Researcher: The starting design is a 91-residue minibinder against large ribosomal subunit protein bL12, from unclassified Candidatus Saccharibacteria.

Target: MKVEAQAEATNSTDEKSSSNKKKSADIPKEFASLVKELDKLSTLEISQFVKFLEEHWGVSAAAPAAAAAAAPGGSADGVPAEDQKSEYDVILKDPGAQKVAVIKAVKDVTGLGLGEAKAIVDGAPKTVKEKVSKEEAEEAKKALEAAGASVELS

Starting binder: SKKKLLIILKIIKKALERIEEKFFDKVEKIQKEIQKLKKEAKKGNGEAAAKIRKKIEELAEEIDKLFDKYIKIEREIKKIIKIIKKLIKAQ

Predicted structure:
């Protein structure tokens, strides 16, 4: 491999103008060829590159352990599927009072970016998922309702 | 080189998760303050309630600014992830 080192990682300098709280404003001028050399770097240097990006964006990779997402056990409802709809749309009717929590839930359910999830919640009533199975639709509905939203399956 | 790329990908994905957690923690705290102030504004009338409503508006603007900032950051990190994933497939 050839890597397109076309500055996609660096062209977001506009984000820097809004976050003026960091001292790591220096960006190497040699980003154009830096990608080729990443393949030759040690694991330590790769970690330093990621830390540089975190500092550049004013964030930290240090985390508390165990963000306990631990509810994988889907409730296995034996819902009969005959003559019922086999594809459902999940519609966000109203985000309720906890708009931020609903945005997070929409992002988690759809896998969309934060901006797209916010647009869906801001534009409610709006379809969150289309033509999904009943099980997927019910799981999405549960997650959105747990965040405080009003959801309709159709 | 595939091993190196997988390590980078894992670190960057983990960094994105932490960024999201901190962002949501911050905005959720502001949202709770807005809810508290909304309850106080409903109890009152006149100038005191108007001051509370103005503060609510200021907090809502802060949330919007935080969203704008972190949406840009998320997009840049996802671009990097996409590039690294392409490089891994090319290995």
């Amino acid at each position: 491999m050839k890597v397109e080192a076309q500055a996609e990682a660096t062209n977001s300098t506009d984000e820097k103008s809004s976050s003026n709280k960091k001292k790591s404003a220096d960006i190497p001028k040699e980003f154009a060829s830096l990608v080729k050399e990443l393949d030759k770097l040690s694991t330590l240097e790769i970690s330093q590159f990621v830390k540089f990006l975190e500092e550049h964006w004013g964030v930290s990779a240090a985390a508390p352990a165990a963000a306990a997402a631990a509810a994988p056990g889907g409730s296995a409802d034996g819902v009969p599927a005959e003559d019922q709809k086999s594809e459902y749309d999940v519609i966000l009717k109203d985000p309720g009072a906890q708009k931020v929590a609903v945005i997070k839930a929409v992002k988690d359910v759809t896998g969309l970016g934060l901006g797209e999830a916010k647009a869906i919640v801001d534009g409610a009533p709006k379809t969150v998922k289309e033509k999904v199975s009943k099980e997927e639709a019910e799981e999405a509905k549960k997650a959105l309702e747990a965040a405080g939203a009003s959801v309709e399956l159709s | 080189s595939k091993k190196k790329l997988l390590i980078i990908l894992k670190i960057i994905k983990k960094a994105l998760e932490r960024i999201e957690e901190k962002f949501f923690d911050k905005v959720e705290k502001i949202q709770k303050e807005i809810q508290k102030l909304k309850k106080e504004a409903k109890k009152g009338n006149g100038e005191a309630a108007a001051k509370i409503r103005k503060k609510i508006e200021e907090l809502a603007e802060e949330i919007d600014k935080l969203f704008d900032k972190y949406i840009k950051i998320e997009r840049e990190i996802k671009k990097i992830i996409k590039i690294i994933k392409k490089l891994i497939k090319a290995q």

How does it sit?

Modeller: Every structure and outcome here is computed rather than measured. The binder's two helices meet two target regions. In one, binder Lys4, Ile7, Ile8 and Ile11 lie along the target stretch from Asp39 to Val50. In the other, binder Phe23, Phe24, Phe67 and Ile71 cover a hydrophobic patch around target Val100 and Leu114, while binder Glu20 and Glu74 form salt bridges with target Lys107.

Researcher: Round 1 changes the binder by Phe24→Leu + Lys79→Tyr + Ala90→Glu. Only Phe24 has steady contacts, with target Val100, Lys104 and Leu114. Would you predict a stronger or weaker binder?

Modeller: Weaker, in a different pose. Leu24 keeps only target Leu114, while Tyr79 reaches target Ala63 and the Ser60 backbone. Leucine may be too small to span the patch.

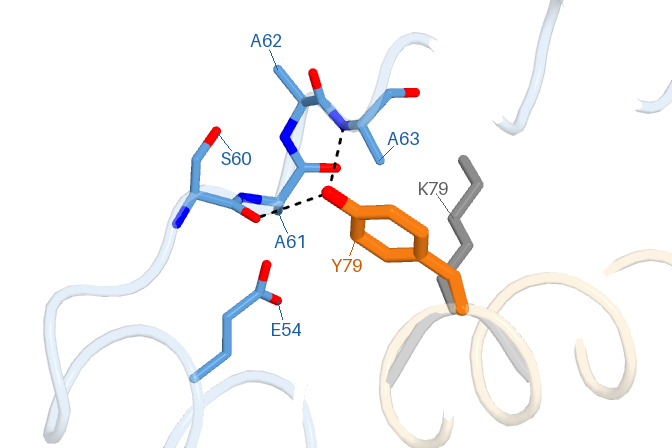
Lys79→Tyr near target Ser60 and Ala63, with the old side chain gray, the new one orange and target residues blue. Each close-up shows one of several predicted models, with close polar atoms joined by dashes; the description keeps to bonds found in a majority of the models.

Researcher: Round 2 is Ala15→Glu + Glu76→Ala. Ala15 rests against target Glu54, and Glu76 has no steady partner. What does this do to predicted affinity?

Modeller: Leaves it about the same. Glu15 touches target Val50 but sits near the like-charged Glu54, and binder Lys4 loses its hydrogen bonds. The contacts don't explain why this costs so little.

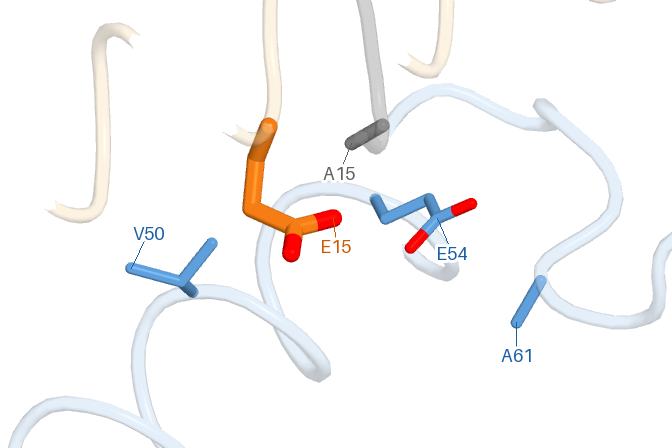
Ala15→Glu with target Val50 and Glu54.

Researcher: Round 3 is Lys22→Gln + Asp64→Glu. Lys22 grazes target Ser60, and Asp64 grazes target Lys118. Describe the effect on predicted affinity.

Modeller: It rises, and both changes are carried forward. Gln22 only brushes the target, but Glu64 forms a salt bridge with target Lys118. Glutamate's extra methylene plausibly brings the charge within reach, though neither change is seen alone.

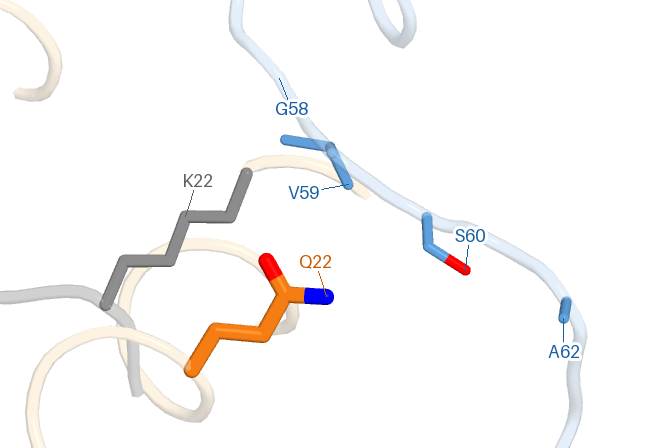
Lys22→Gln with target Gly58, Val59 and Ser60.

Researcher: Round 4 is Glu21→Arg + Gln35→Lys. Glu21 has no lasting contact, while Gln35 hydrogen-bonds to the backbone of target Ala97. Is the prediction stronger or weaker than the running best?

Modeller: Weaker. Neither new residue holds a contact. The lost hydrogen bond may matter, as may adding positive charge near a lysine-rich target surface.

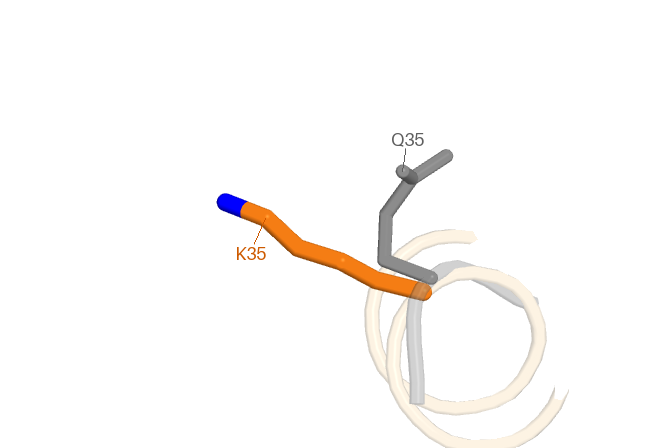
Gln35→Lys, with no target residue close enough to draw.

Researcher: Round 5 is Ser1→Ala + Tyr70→Leu. Ser1 brushes target Asp39, and Tyr70 brushes target Leu114. Predict the consequence for target engagement.

Modeller: Probably weaker engagement. Ala1 loses touch, Leu70 packs against target Leu114, and the pose shifts. These contacts offer no clear explanation.

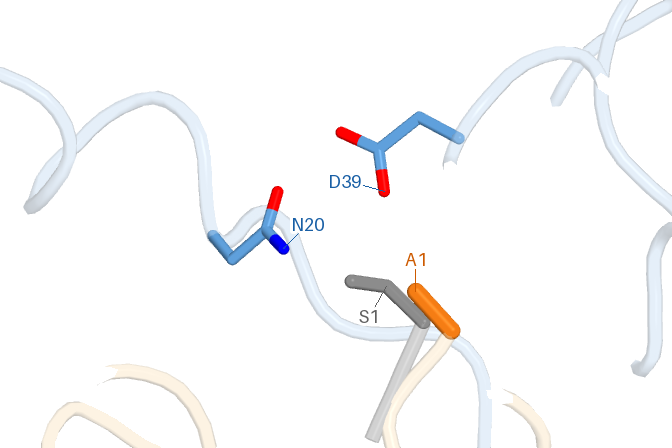
Ser1→Ala with target Asn20 and Asp39.

Researcher: Round 6 is Lys4→His + Ile71→Leu. Lys4 bonds to the backbone of target Leu41 and lies against Ser42 and Ile46. Ile71 sits on target Leu114 and Gly115. How does the variant fare in the predictions?

Modeller: Far worse, with no reliable placement on the target. Histidine lacks lysine's reach and leucine branches differently from isoleucine, so either could spoil the fit.

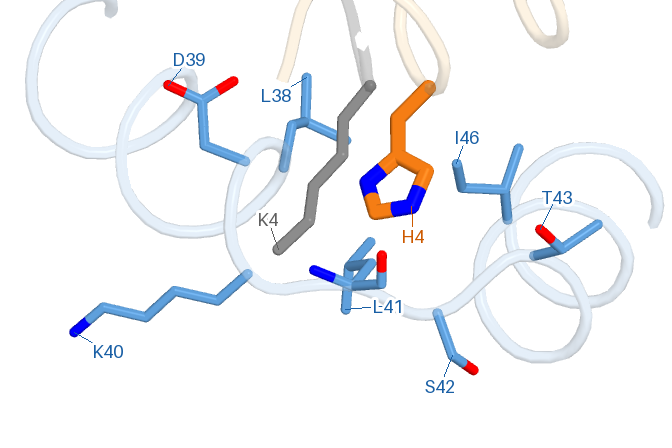
Lys4→His with target Asp39, Leu41, Ser42 and Ile46.

Researcher: Round 7 is Glu74→Arg + Lys79→Asp. Glu74 lies against target Gly113 and Leu114, bonding to the latter's backbone, and Lys79 has no steady partner. Would you expect stronger or weaker binding?

Modeller: Much weaker is the prediction, with no trustworthy pose. Arginine cannot accept a backbone hydrogen bond as glutamate can, and it could repel target Lys107. Asp79 may also contribute.

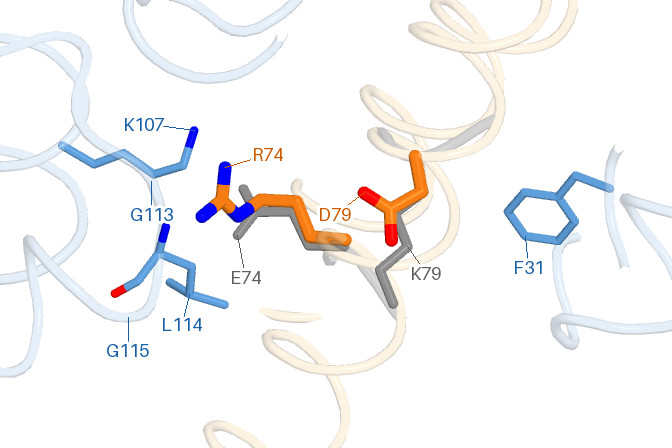
Glu74→Arg + Lys79→Asp with target Lys107, Gly113 and Leu114.

Researcher: Round 8 is Glu20→Asn + Glu28→Ala + Gln35→Asn. The old residues meet target Lys107, Val100 and Ala97, respectively. What happens to predicted affinity?

Modeller: Very little. The salt bridge at binder position 20 goes, and Ala28 and Asn35 hold no contacts. Binder Phe24 now also leans on target Lys107, which may compensate.

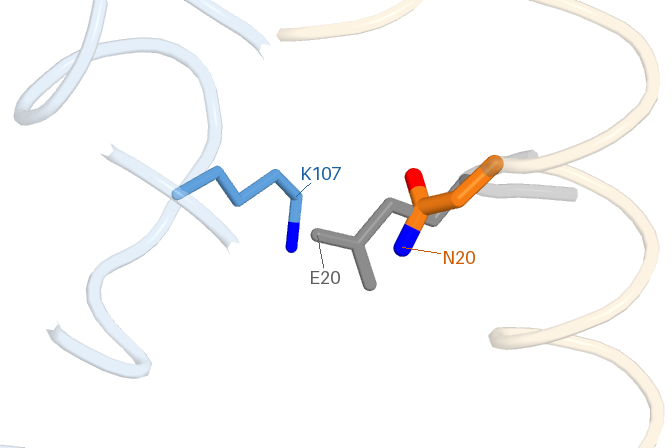
Glu20→Asn with target Lys107.

Researcher: Round 9 is Ile8→Leu + Glu28→Met + Gln35→Asn. Ile8 touches target Ile46, Glu28 touches target Val100, and Gln35 bonds to target Ala97. How does predicted affinity respond?

Modeller: It rises, and all three join the running best. Leu8 only skims target Val50 and Leu53, and Asn35 keeps the backbone bond. Met28 spreads across target Val100, Ala101 and Lys104. A long nonpolar chain probably suits that surface better than a carboxylate, though the changes share the credit.

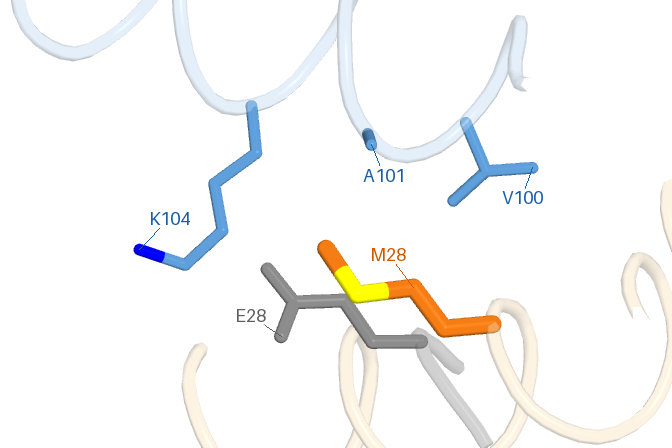
Glu28→Met with target Val100, Ala101 and Lys104.

Researcher: Round 10 is Ser1→Gly + Lys4→Ile + Ile71→Arg. Ser1 is now free, Lys4 holds target Leu41 and Ile46, and Ile71 covers target Leu114 and Gly115. Which is predicted, a stronger binder or a weaker one?

Modeller: A much weaker one. Gly1 stays free, Ile4 cannot make the hydrogen bond, and Arg71 keeps only target Gly115. Both regions may suffer, but as in round 6, binder positions 4 and 71 cannot be separated.

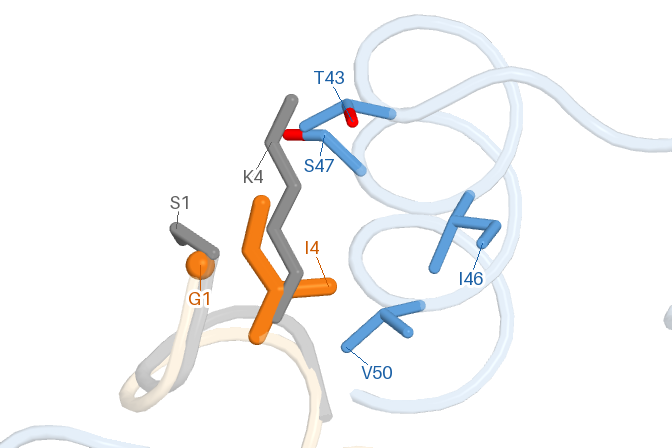
Lys4→Ile + Ser1→Gly with target Thr43, Ile46, Ser47 and Val50.

Researcher: Round 11 is Glu74→Val + Glu76→Asp + Leu87→Met. Glu74 holds target Lys107, Gly113 and Leu114, Glu76 is free, and Leu87 touches target Val35. What do you predict for engagement?

Modeller: Probably weaker engagement. None of the new residues makes a steady contact. Valine offers neither a salt bridge nor a side-chain hydrogen bond, making position 74 the likeliest cause.

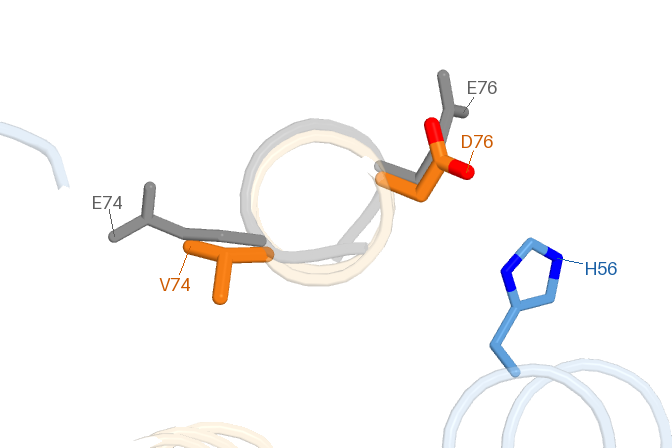
Glu74→Val + Glu76→Asp with target His56.

Researcher: Round 12 is Ala15→Leu + Lys54→Arg. Ala15 grazes target Val59, and Lys54 has no steady partner. How does the prediction compare with the running best?

Modeller: About equal, so neither is kept. Leu15 meets target Trp57 in a shifted pose, and Arg54 stays free. The added nonpolar contact brings no evident gain.

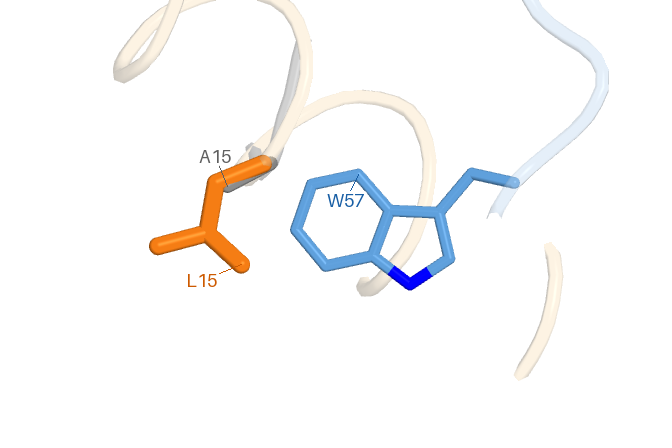
Ala15→Leu with target Trp57.

Researcher: Round 13 is Glu76→Arg + Ile80→Leu + Leu87→Ala. Glu76 is free, Ile80 skims target Phe31, and Leu87 rests on target Val35. Would you call the result stronger or weaker?

Modeller: Neither; predicted binding is comparable. The new residues only brush target Trp57, Phe31, Ile27 and Val35. Binder Lys4 gains backbone bonds to target Asp39 and Lys40, perhaps offsetting the lost packing.

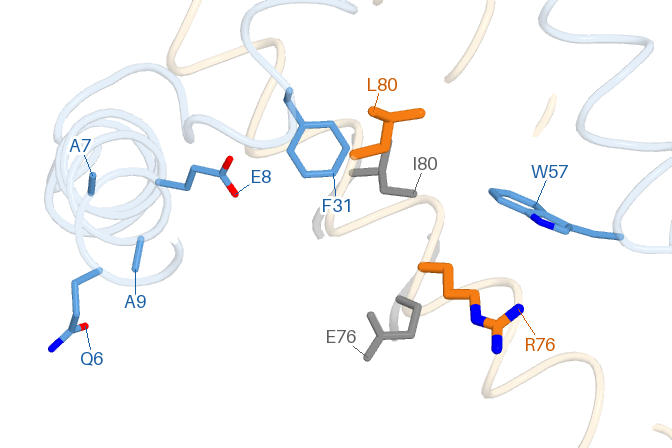
Glu76→Arg + Ile80→Leu with target Phe31 and Trp57.

Researcher: Round 14 is Glu20→Ile + Glu64→Asp + Glu74→Pro. Glu20 and Glu74 pair with target Lys107, and Glu64 with target Lys118. What does this do to predicted affinity?

Modeller: Reduces it sharply. Ile20 still touches target Lys107, but the original salt bridges are gone, and proline may distort the helix. A new bridge from binder Glu21 to target Lys104 doesn't rescue it. Asp64's lost contact fits the idea that length matters there.

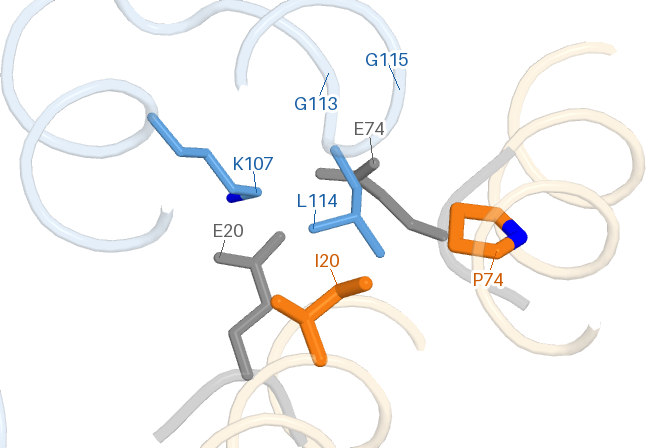
Glu74→Pro + Glu20→Ile with target Lys107, Gly113 and Leu114.

Researcher: Round 15 is Leu5→Gln + Glu20→Met + Glu74→Arg. Leu5 has no steady contact, and both glutamates pair with target Lys107. Describe the predicted affinity.

Modeller: It falls steeply, and no dependable pose emerges. Losing Glu20 is tolerated in round 8, so suspicion falls mainly on Arg74, or on removing both acidic partners together.

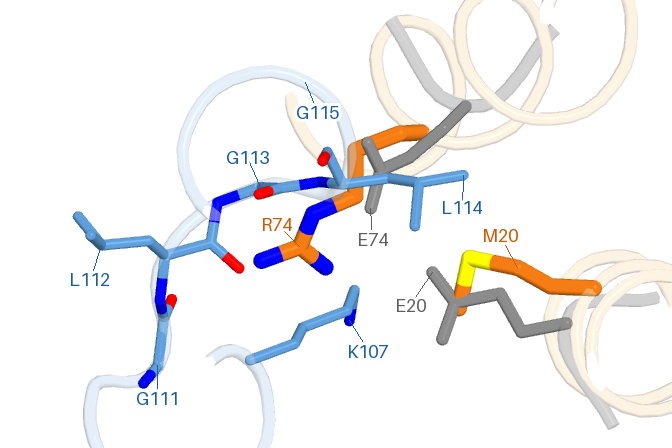
Glu74→Arg + Glu20→Met with target Lys107, Gly113 and Leu114.

Researcher: Round 16 is Ala15→Leu + Lys32→Ala + Tyr70→Gln. Ala15 grazes target Val59, Lys32 is free, and Tyr70 grazes target Leu114. Is this predicted to be stronger or weaker than the running best?

Modeller: Stronger, and all three are kept. Ala32 stays free. In a shifted pose, Leu15 packs against target Ile46, Gln70 against target Leu114, and binder Phe67 gains target Val100. Leu15 brings no gain in round 12, and Leu70 touches Leu114 in round 5 without benefit, so the combination may be what counts.

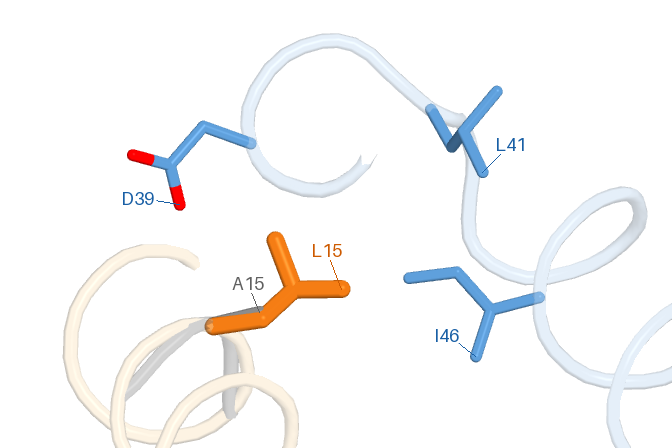
Ala15→Leu with target Asp39, Leu41 and Ile46.

Researcher: Round 17 is Ile11→Met + Lys82→Arg + Leu87→Phe. Ile11 now lies on target Val35 and Leu38, Lys82 is free, and Leu87 lies on target Trp57 and Val59. Predict the effect on engagement.

Modeller: Probably no change. Met11 moves to target Ile46, Ser47 and Val50, Phe87 moves to target Val35, and binder Arg18 pairs with target Glu54. This region seems to accept alternative packing arrangements.

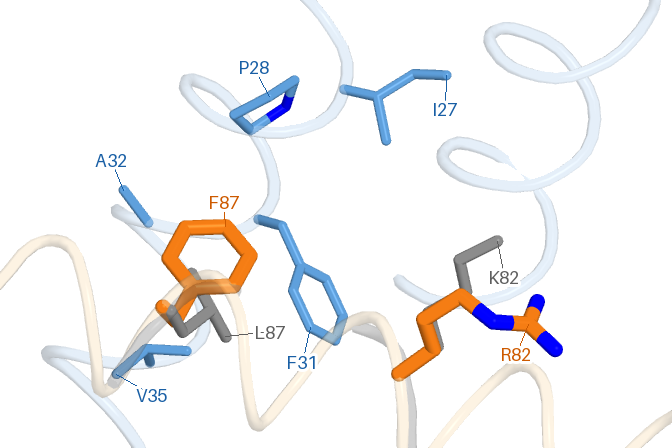
Leu87→Phe + Lys82→Arg with target Ile27, Phe31 and Val35.

Researcher: Round 18 is Lys4→Arg + Phe24→Asn + Glu76→Lys. Lys4 now touches target Phe31, Phe24 spans target Val100, Lys104 and Leu114, and Glu76 skims target Ser47. How does this fare in the predictions?

Modeller: Far worse. Arg4 bonds to the backbones of target Asp39 and Leu41, Lys76 is free, and Asn24 keeps only target Lys104. Binder Met28, Phe67 and Glu74 each lose a contact too. As in round 1, removing the aromatic ring probably undermines the hydrophobic patch.

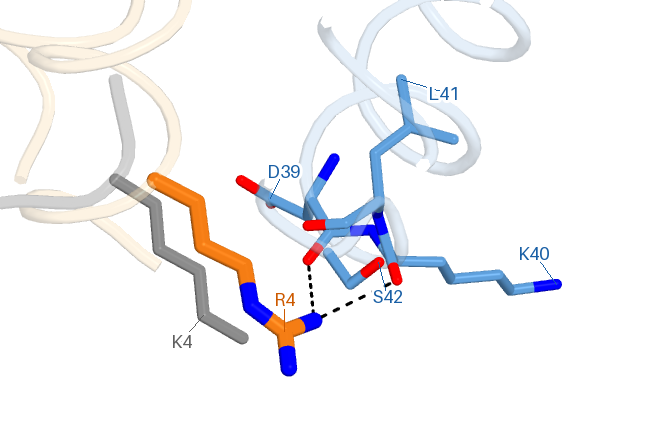
Lys4→Arg with target Asp39, Lys40 and Leu41.

Researcher: Which design is best overall?

Modeller: The one from round 16, which also carries the changes from rounds 3 and 9. It has a confidently modelled interface and is predicted to bind far better than the start.

Its sequence: SKKKLLILLKIIKKLLERIEEQFFDKVMKIQAEINKLKKEAKKGNGEAAAKIRKKIEELAEEIEKLFDKQIKIEREIKKIIKIIKKLIKAQ

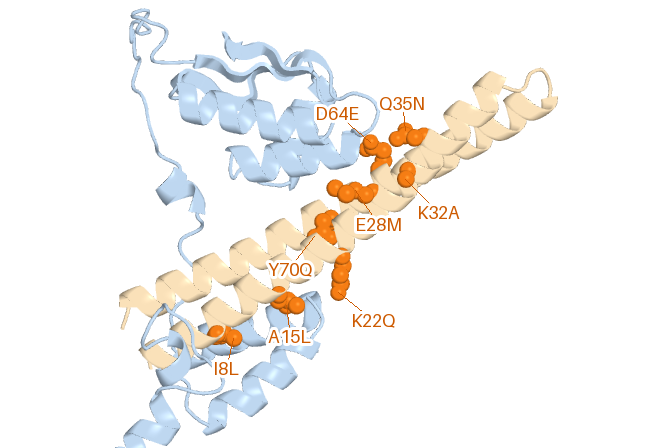
The final complex, with the target pale blue, the binder pale orange and the side chains that differ from the start as orange spheres.

Researcher: What does this target want from a binder?

Modeller: The predictions favor nonpolar cover over target Val100 and Leu114, supplied by binder Phe23, Phe24, Val27, Met28, Phe67 and Ile71. Around it they favor glutamates: binder Glu74 for target Lys107 and the Leu114 backbone, Glu64 for target Lys118, and the more dispensable Glu20 for Lys107. A side-chain amide at binder position 35 can bond to the target Ala97 backbone.

The other target region, from Phe31 to Val59, takes nonpolar residues such as binder Ile11, Leu15, Ile80 and Leu87, but its pairings move between designs and are less certain.

The predictions argue against shrinking binder Phe24, replacing Glu74, especially with arginine or proline, or altering Lys4 and Ile71. Every variant doing so is predicted to bind worse, although each also carries other changes.